User: The target is 2-iminobutanoate/2-iminopropanoate deaminase.

Target sequence: MKEIVQTPAAPAAIGPYSQAVTFGNLVVTSGQIPLTPAGDLVSGGITEQTEQVIANLRAVLAAAGTDLDRVVKTTVFLADMTEFAAMNAVYEAHFRAPYPARSTVQVARLPRDVRVEIEVLAERH

Starting binder: GLKVLSKKEMEKYLEKAGKTIAKQVLEQIEKGGLDSEKFTFKAFKDFVKWDAEKKYGFEDIDEAILEKVAKKWWKKLKKKVKAFKKAQQ

Folding the sequences together gives this model.
């Protein structure tokens, strides 16, 4: 049975979705975009936006009883693949070996015209 | 495709978005998923704008119409949040 993860420490799920759900020992997050918990878009480019996205993931994972070290898969959506290196520098500072599996793709458009969105699959133990 | 809308049509769709977003925000505040003291009018207006754009497939929203509609629903939302907080006392 899925269970809902909700925390005011990450941007609220304004819409028909949850910040994350748990199923057994797995946690699946919604795609996080660079909103603050107050709902404001962060100013700045890909570096600042990636920092906020990872902060949001940390908050959602903490509410689920886990952390970034337990992430097994990430999916990174970029508005512009030429920004990959800058995104990756931030990513590399936050994720540690053994690294999660990762997909990185460029998309036609992201919500709120942000530069980056990341979703993760994690285990709780 | 980009839709070309009259101001009357645009206002109609923005009203629907304003109502929807106000309801969803209130629900998140009631559930403890959003801090009402930190949630701003700017954030609310941005959510209304995005909801209208994604649901009704139009861009180039008239900012004056958006501001008017967002202020209306923001006022209604703030009133309901106040009532909710009072009921919690």
């Amino acid at each position: 049975m899925k269970e809902i993860v909700q925390t005011p420490a990450a941007p609220a799920a304004i819409g028909p979705y949850s910040q994350a759900v748990t199923f057994g020992n797995l946690v699946v997050t919604s795609g996080q975009i660079p909103l603050t918990p107050a709902g404001d878009l962060v100013s700045g480019g890909i570096t600042e936006q990636t920092e906020q996205v990872i902060a949001n993931l940390r908050a959602v994972l903490a509410a689920a009883g886990t952390d970034l070290d337990r992430v097994v898969k990430t999916t990174v959506f970029l508005a512009d693949m030429t920004e990959f290196a800058a995104m990756n520098a931030v990513y590399e500072a936050h994720f540690r070996a053994p690294y999660p599996a990762r997909s990185t793709v460029q998309v036609a458009r992201l919500p709120r015209d942000v530069r980056v969105e990341i979703e993760v699959l994690a285990e709780r133990h | 495709g980009l839709k070309v809308l009259s101001k009357k049509e645009m206002e109609k769709y923005l009203e629907k978005a304003g109502k929807t977003i106000a309801k969803q925000v209130l629900e998140q505040i009631e559930k403890g998923g959003l801090d009402s003291e930190k949630f701003t009018f700017k954030a609310f207006k941005d959510f209304v704008k995005w909801d209208a754009e994604k649901k009704y497939g139009f861009e180039d929203i008239d900012e004056a119409i958006l501001e008017k509609v967002a202020k209306k629903w923001w006022k209604k939302l703030k009133k309901k949040v106040k009532a909710f907080k009072k009921a919690q006392q």

Model: Every structure and binding outcome here is a computer prediction rather than a measurement.

User: How does the binder substitution G33L fare?

Model: It ranks far lower than the start. Gly33, in a binder loop, only grazes the target's Gln6, Thr7, Pro8, Ala10 and Ala12. With leucine, the binder has no reliable placement. This version of the loop may not accommodate the bulk, and the start remains the working design.

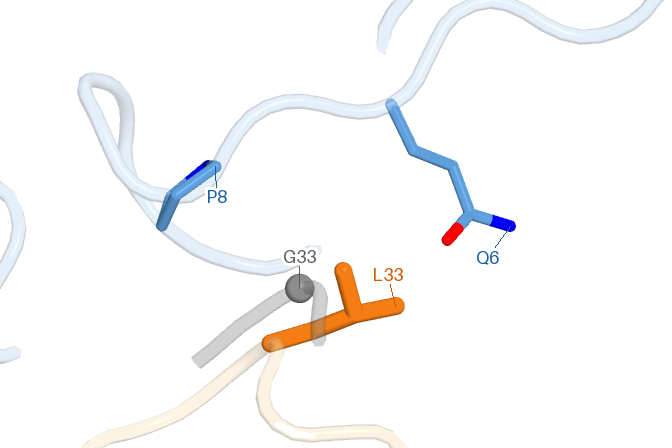
G33L beside target Gln6 and Pro8, with the old residue in gray, the new one in orange and the target's residues in blue. Here and below, any dashes link polar atoms that lie close in one sampled model; only those that persist from model to model count as bonds in the text.

User: What about D46L/F47S?

Model: This mutant also ranks far lower. In the binder's second helix, Phe47 rests against target Ile14, while Asp46 brushes target Arg112. Once both change, the binding position is uncertain. Losing a large hydrophobic ring could explain that, but so could losing a negative charge near arginine.

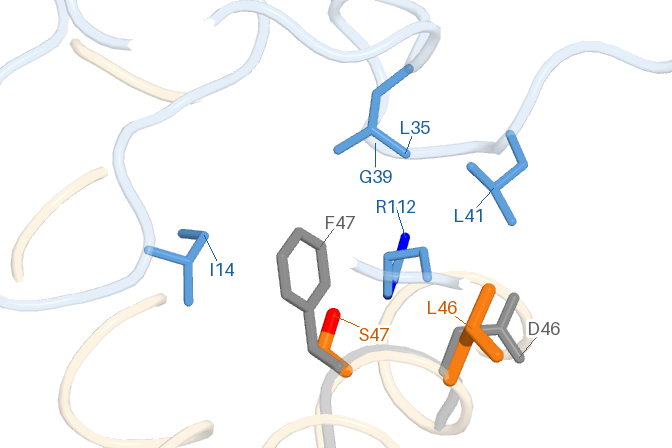
D46L/F47S laid onto the working design's pose, with target Ile14, Leu35, Gly39, Leu41 and Arg112.

User: And F39V?

Model: The ranking falls sharply. The binder's loop residue Phe39 hardly meets target Ala38, yet valine leaves no dependable model of the complex. So slight a contact doesn't explain the loss; perhaps a short, beta-branched side chain supports the loop poorly.

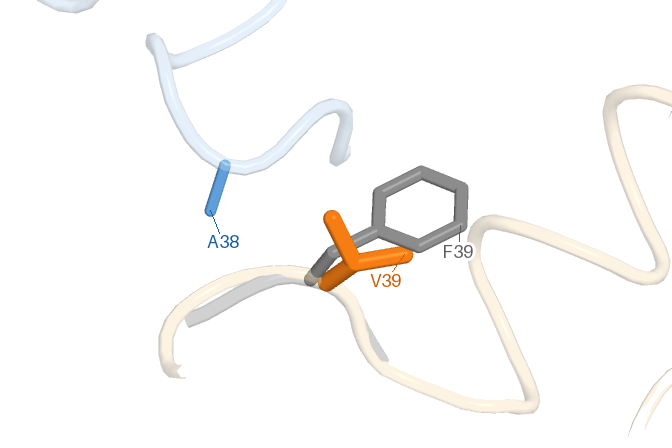
F39V laid onto the working design's pose, near target Ala38.

User: What does F39L do?

Model: It ranks about the same and isn't kept. Leucine retains the light touch on target Ala38. Elsewhere, binder Phe47 gains packing against target Gly39, and binder Gln24 loses its packing against target Ile14. Leucine reaches farther than valine and may be a closer hydrophobic stand-in for phenylalanine.

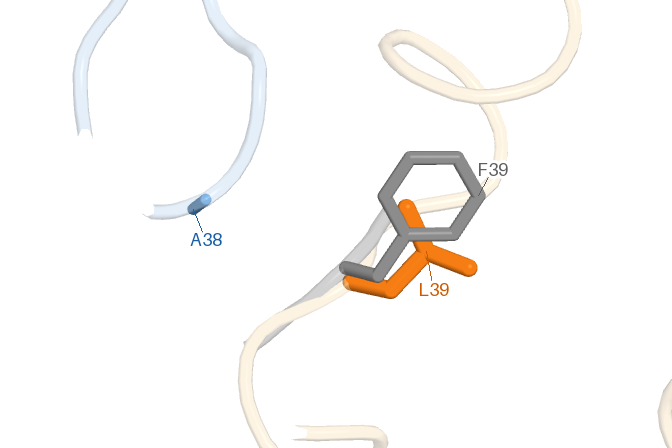
F39L beside target Ala38.

User: How about Q28M/F39W?

Model: That pair ranks much lower. Gln28, in the binder's first helix, lies against target Ala12, Ala13 and Ile14 and hydrogen-bonds to the Ala13 backbone. The mutant can't be placed with confidence. Methionine lacks glutamine's hydrogen-bonding amide, and tryptophan may crowd the loop, so either could be responsible.

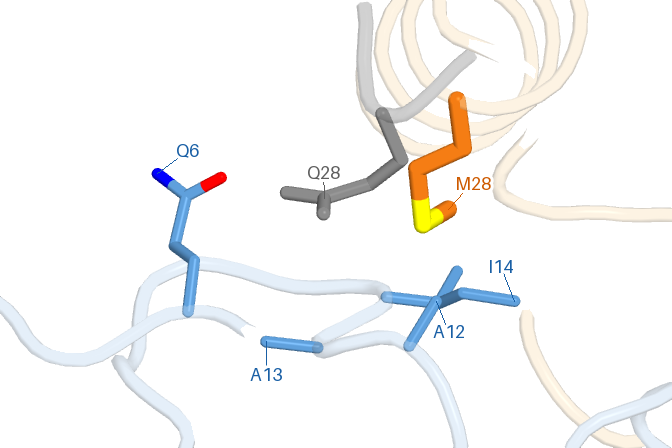
Q28M with target Gln6, Ala12, Ala13 and Ile14.

User: What happens with F47Y?

Model: It ranks higher and becomes the working design. Tyr47 preserves the ring's packing against target Ile14 and adds contact with target Arg112. An aromatic ring with a polar tip plausibly suits a spot between a hydrophobic side chain and a charged one.

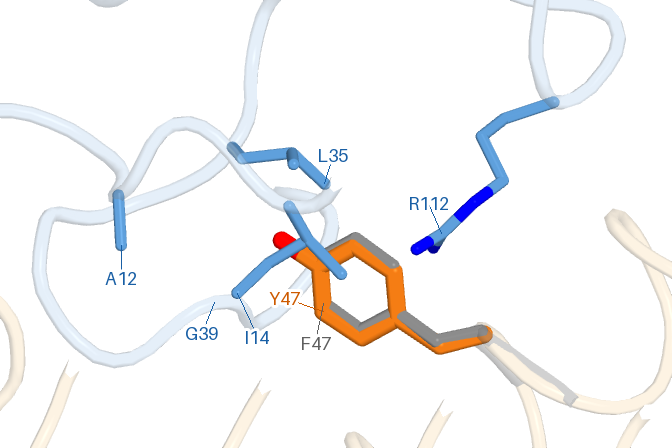
F47Y with target Ala12, Ile14, Leu35, Gly39 and Arg112.

User: And I21M/L34V on that design?

Model: This one ranks far lower. In the binder's first helix, Met21 skims target Ile14 as isoleucine does, and in the loop, Val34 sits against target Ala12 as leucine does. The contacts don't account for the drop, and neither substitution can be singled out.

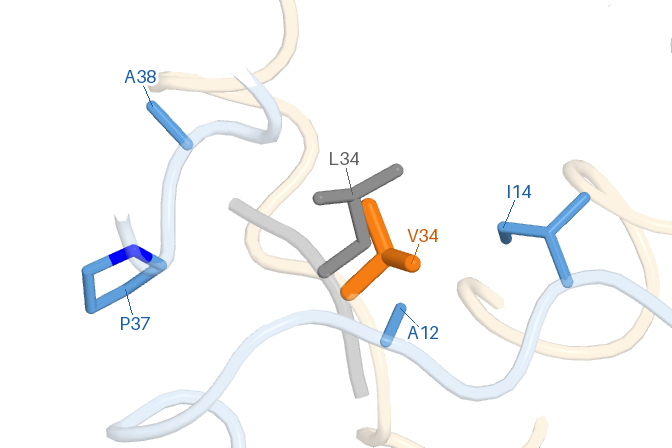
L34V with target Ala12, Ile14, Pro37 and Ala38.

User: How does G33A compare?

Model: It comes out roughly level, so glycine stays. Alanine replaces faint contacts with target Gln6, Thr7, Pro8 and Ala12 with firmer packing against Gln6. There seems to be room for a methyl group, though it brings no clear benefit.

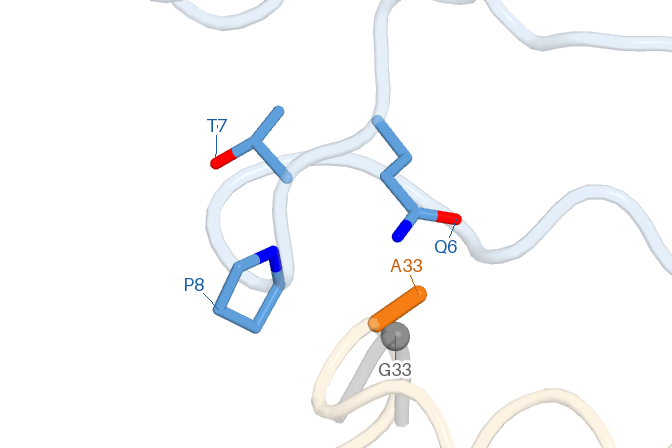
G33A with target Gln6, Thr7 and Pro8.

User: What about L34D?

Model: The mutant ranks far below the working design. Binder Leu34 nestles against target Ala12, whereas aspartate yields no trustworthy pose. A charge is probably costly to bury against alanine's methyl group, which offers nothing to replace the surrounding water.

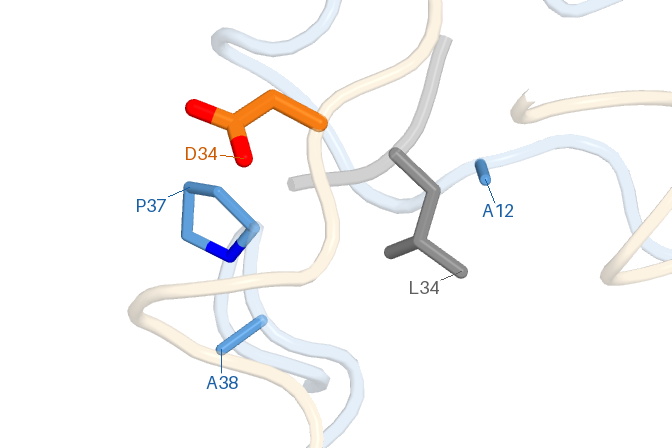
L34D laid onto the working design's pose, with target Ala12, Pro37 and Ala38.

User: And F39Y?

Model: It ranks much lower. Phenylalanine's glancing contact with target Ala38 gives way to an uncertain placement of the whole binder. Only a hydroxyl is added, which suggests that this loop position tolerates extra polarity or length poorly.

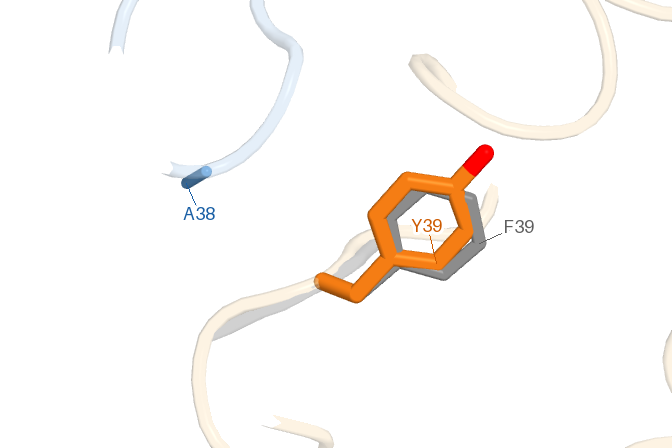
F39Y laid onto the working design's pose, near target Ala38.

User: Where does K54I land?

Model: Higher, and it joins F47Y in the working design. Lys54, in the binder's second helix, has no consistent target contact, while isoleucine just reaches target Arg109. Removing a positive charge near that arginine may help, as may adding a nonpolar surface, but the new contact is too faint to settle it.

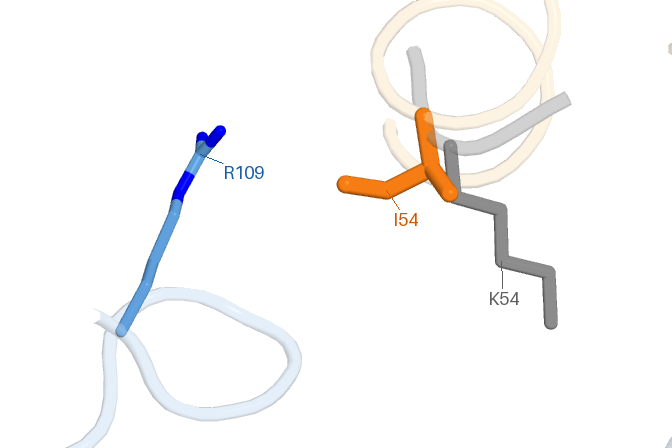
K54I beside target Arg109.

User: What does G33L/T40S do?

Model: It ranks higher, and both substitutions are carried forward. Leu33 presses against target Gln6 and Thr7, which glycine only brushes. Ser40, also in the binder loop, keeps threonine's hydrogen bond to target Asp40. Meanwhile, binder Gln28 loses its packing and hydrogen bond with target Ala13, and binder Lys31 loses its backbone hydrogen bond to Gln6.

G33L alone ranks far lower in the starting binder, so context matters. Ser40, Tyr47 or Ile54 may let the binder settle differently and make room for leucine, but no mutant shows which.

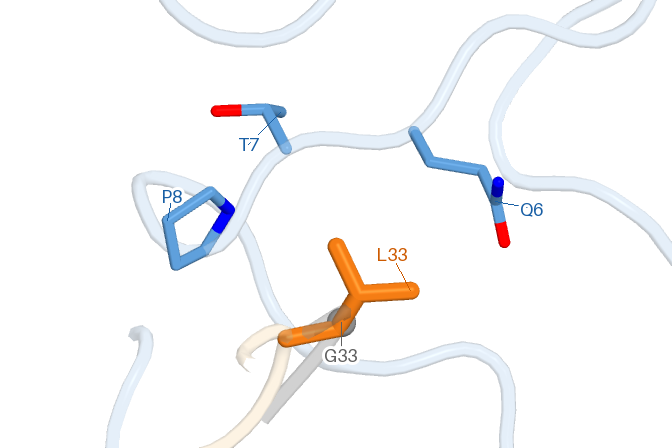
G33L with target Gln6, Thr7 and Pro8.

User: How about D46L/E53A?

Model: The ranking drops steeply. Glu53, in the binder's second helix, forms a salt bridge with target Arg109, and alanine leaves no lasting contact there. Leu46 grazes target Arg112 as aspartate does. The lost bridge is a plausible cause, although the pair removes two negative charges near arginines and their effects can't be separated.

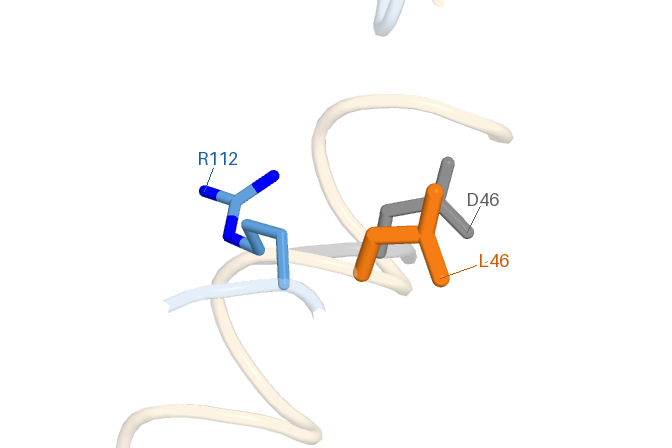
D46L beside target Arg112.

User: And K38A/F39Y?

Model: It ranks lower. Both binder loop positions touch target Ala38 only lightly, before and after, so the contacts offer no explanation. Tyrosine is the likelier cause given its earlier result alone, though the drop here is smaller.

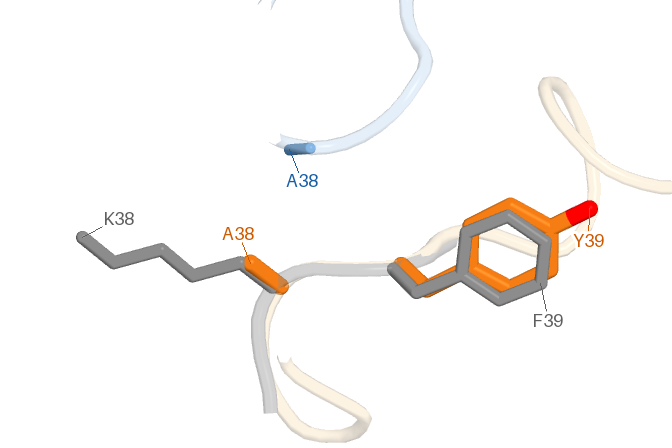
The binder's K38A/F39Y beside target Ala38.

User: What about K38Q?

Model: The ranking is essentially unchanged, and lysine stays. Glutamine makes the same marginal contact with target Ala38, suggesting that this binder position doesn't need a positive charge.

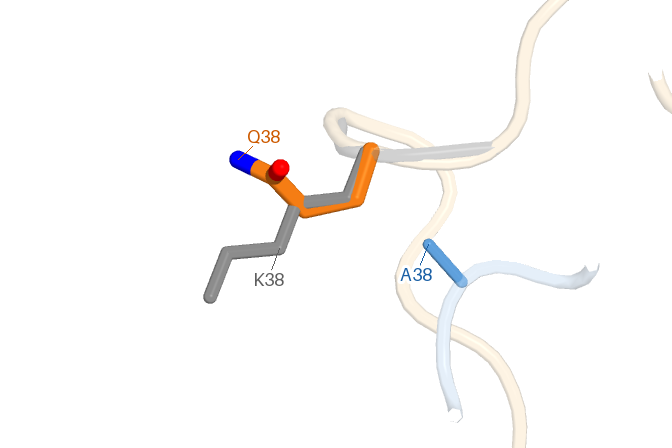
The binder's K38Q beside target Ala38.

User: How does K38E/I54Q fare?

Model: This mutant ranks lower. Binder Glu38 still skims target Ala38, and in this background neither isoleucine nor glutamine at binder position 54 holds a steady target contact. However, binder Trp50 loses its packing against target Arg109. Ile54, one helical turn away, may help position that ring, though the charge reversal at 38 could also contribute.

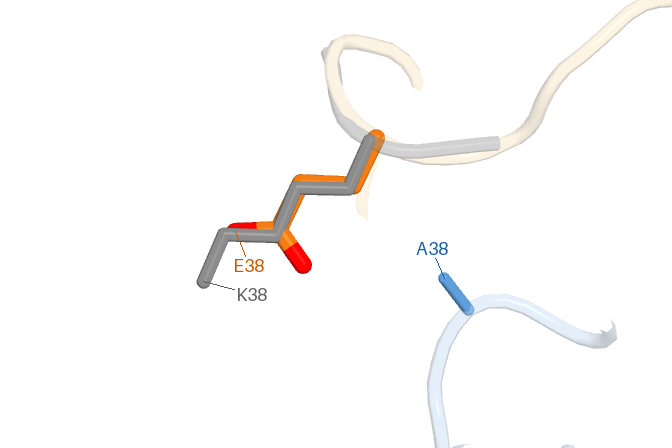
The binder's K38E beside target Ala38.

User: What happens with L33Y/F39Y?

Model: It ranks far lower. Tyr33 keeps leucine's packing against target Gln6 but not Thr7, and Tyr39 still only brushes target Ala38. Binder Gln28 regains its packing and hydrogen bond with target Ala13 while losing its packing against target Ile14, and binder Tyr47 gains a hydrogen bond to the Ile14 backbone. Extra hydrogen bonds thus don't guarantee a higher rank. Since F39Y is unfavorable alone, the effect of Tyr33 remains unclear.

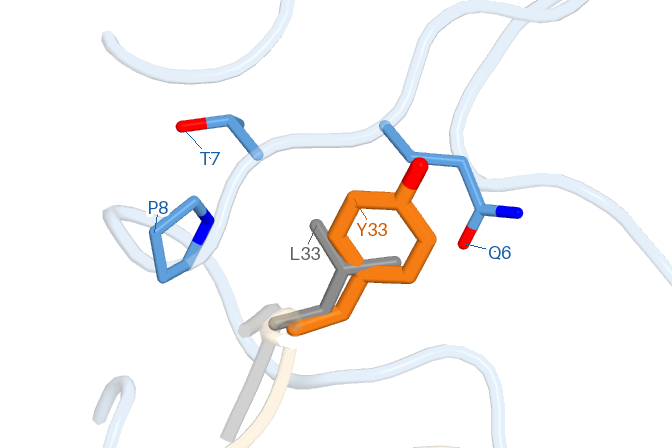
L33Y with target Gln6, Thr7 and Pro8.

User: And Y47F?

Model: It ranks about even with the working design, which keeps tyrosine. Phenylalanine holds on to target Ile14 but no longer packs against target Arg112. Binder Asp46 gains a salt bridge to that arginine, binder Gln28 recovers its packing and hydrogen bond with target Ala13, and binder Ser40 loses its bond to target Asp40. These changes may offset each other, leaving the hydroxyl less useful than it is in the starting binder.

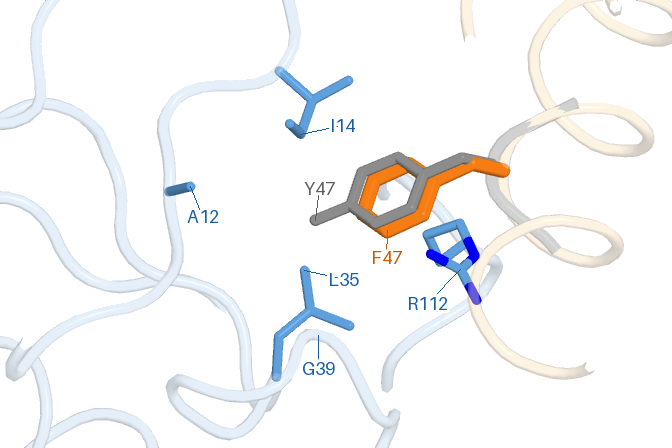
Y47F with target Ala12, Ile14, Leu35, Gly39 and Arg112.

User: What does G32N do?

Model: It makes little difference to the rank and isn't adopted. Asparagine, like glycine, scarcely reaches target Pro8, so this binder loop position appears to accept a small polar side chain without gaining from it.

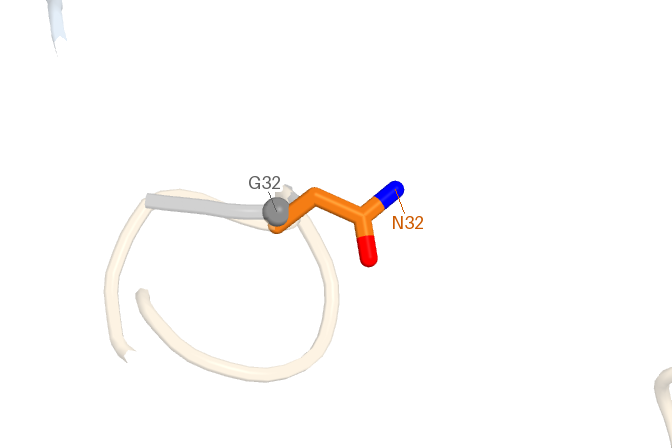
G32N, with no target residue close enough to be drawn.

User: Which design ranks highest overall?

Model: The one carrying G33L/T40S/F47Y/K54I, which ranks far higher than the start and has a confidently predicted interface.

Final binder: GLKVLSKKEMEKYLEKAGKTIAKQVLEQIEKGLLDSEKFSFKAFKDYVKWDAEIKYGFEDIDEAILEKVAKKWWKKLKKKVKAFKKAQQ

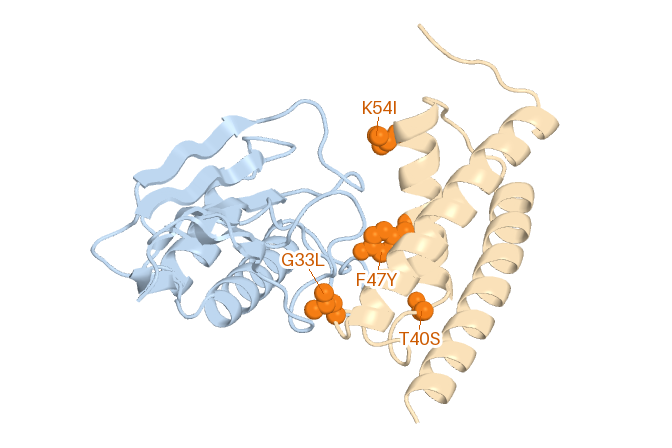
The whole final complex, with the target in pale blue, the binder in pale orange and the side chains that differ from the start as orange spheres.

User: What does this target want from a binder?

Model: The predictions favor hydrophobic packing against the target's loops, with polar partners for its charged residues. Binder Gln28 lies against target Ala12 and Ile14, and leucine is favored at binder position 34, also against Ala12. An aromatic ring at binder position 47 covers Ile14, with tyrosine and phenylalanine about equal in the final setting. Binder Leu33 fits against target Gln6 and Thr7, but is favored only in the company of the other retained substitutions.

Binder Trp50 lies against target Arg109, Pro111 and Arg112, acidic Glu53 on the binder pairs with Arg109, and binder Ser40 hydrogen-bonds to target Asp40. None of these three is varied alone, so their roles rest mainly on the modelled contacts. Isoleucine is favored over lysine at binder position 54, and phenylalanine or leucine suits 39, although both positions have little direct contact. There is some latitude for asparagine at 32 and glutamine at 38.

The predictions disfavor aspartate at binder position 34 and valine or tyrosine at 39. They also weigh against the paired changes that replace Asp46 along with either the ring at 47 or the acid at 53, so the safer choice is to keep the second helix aromatic and acidic where it faces the target's Ile14 and arginines.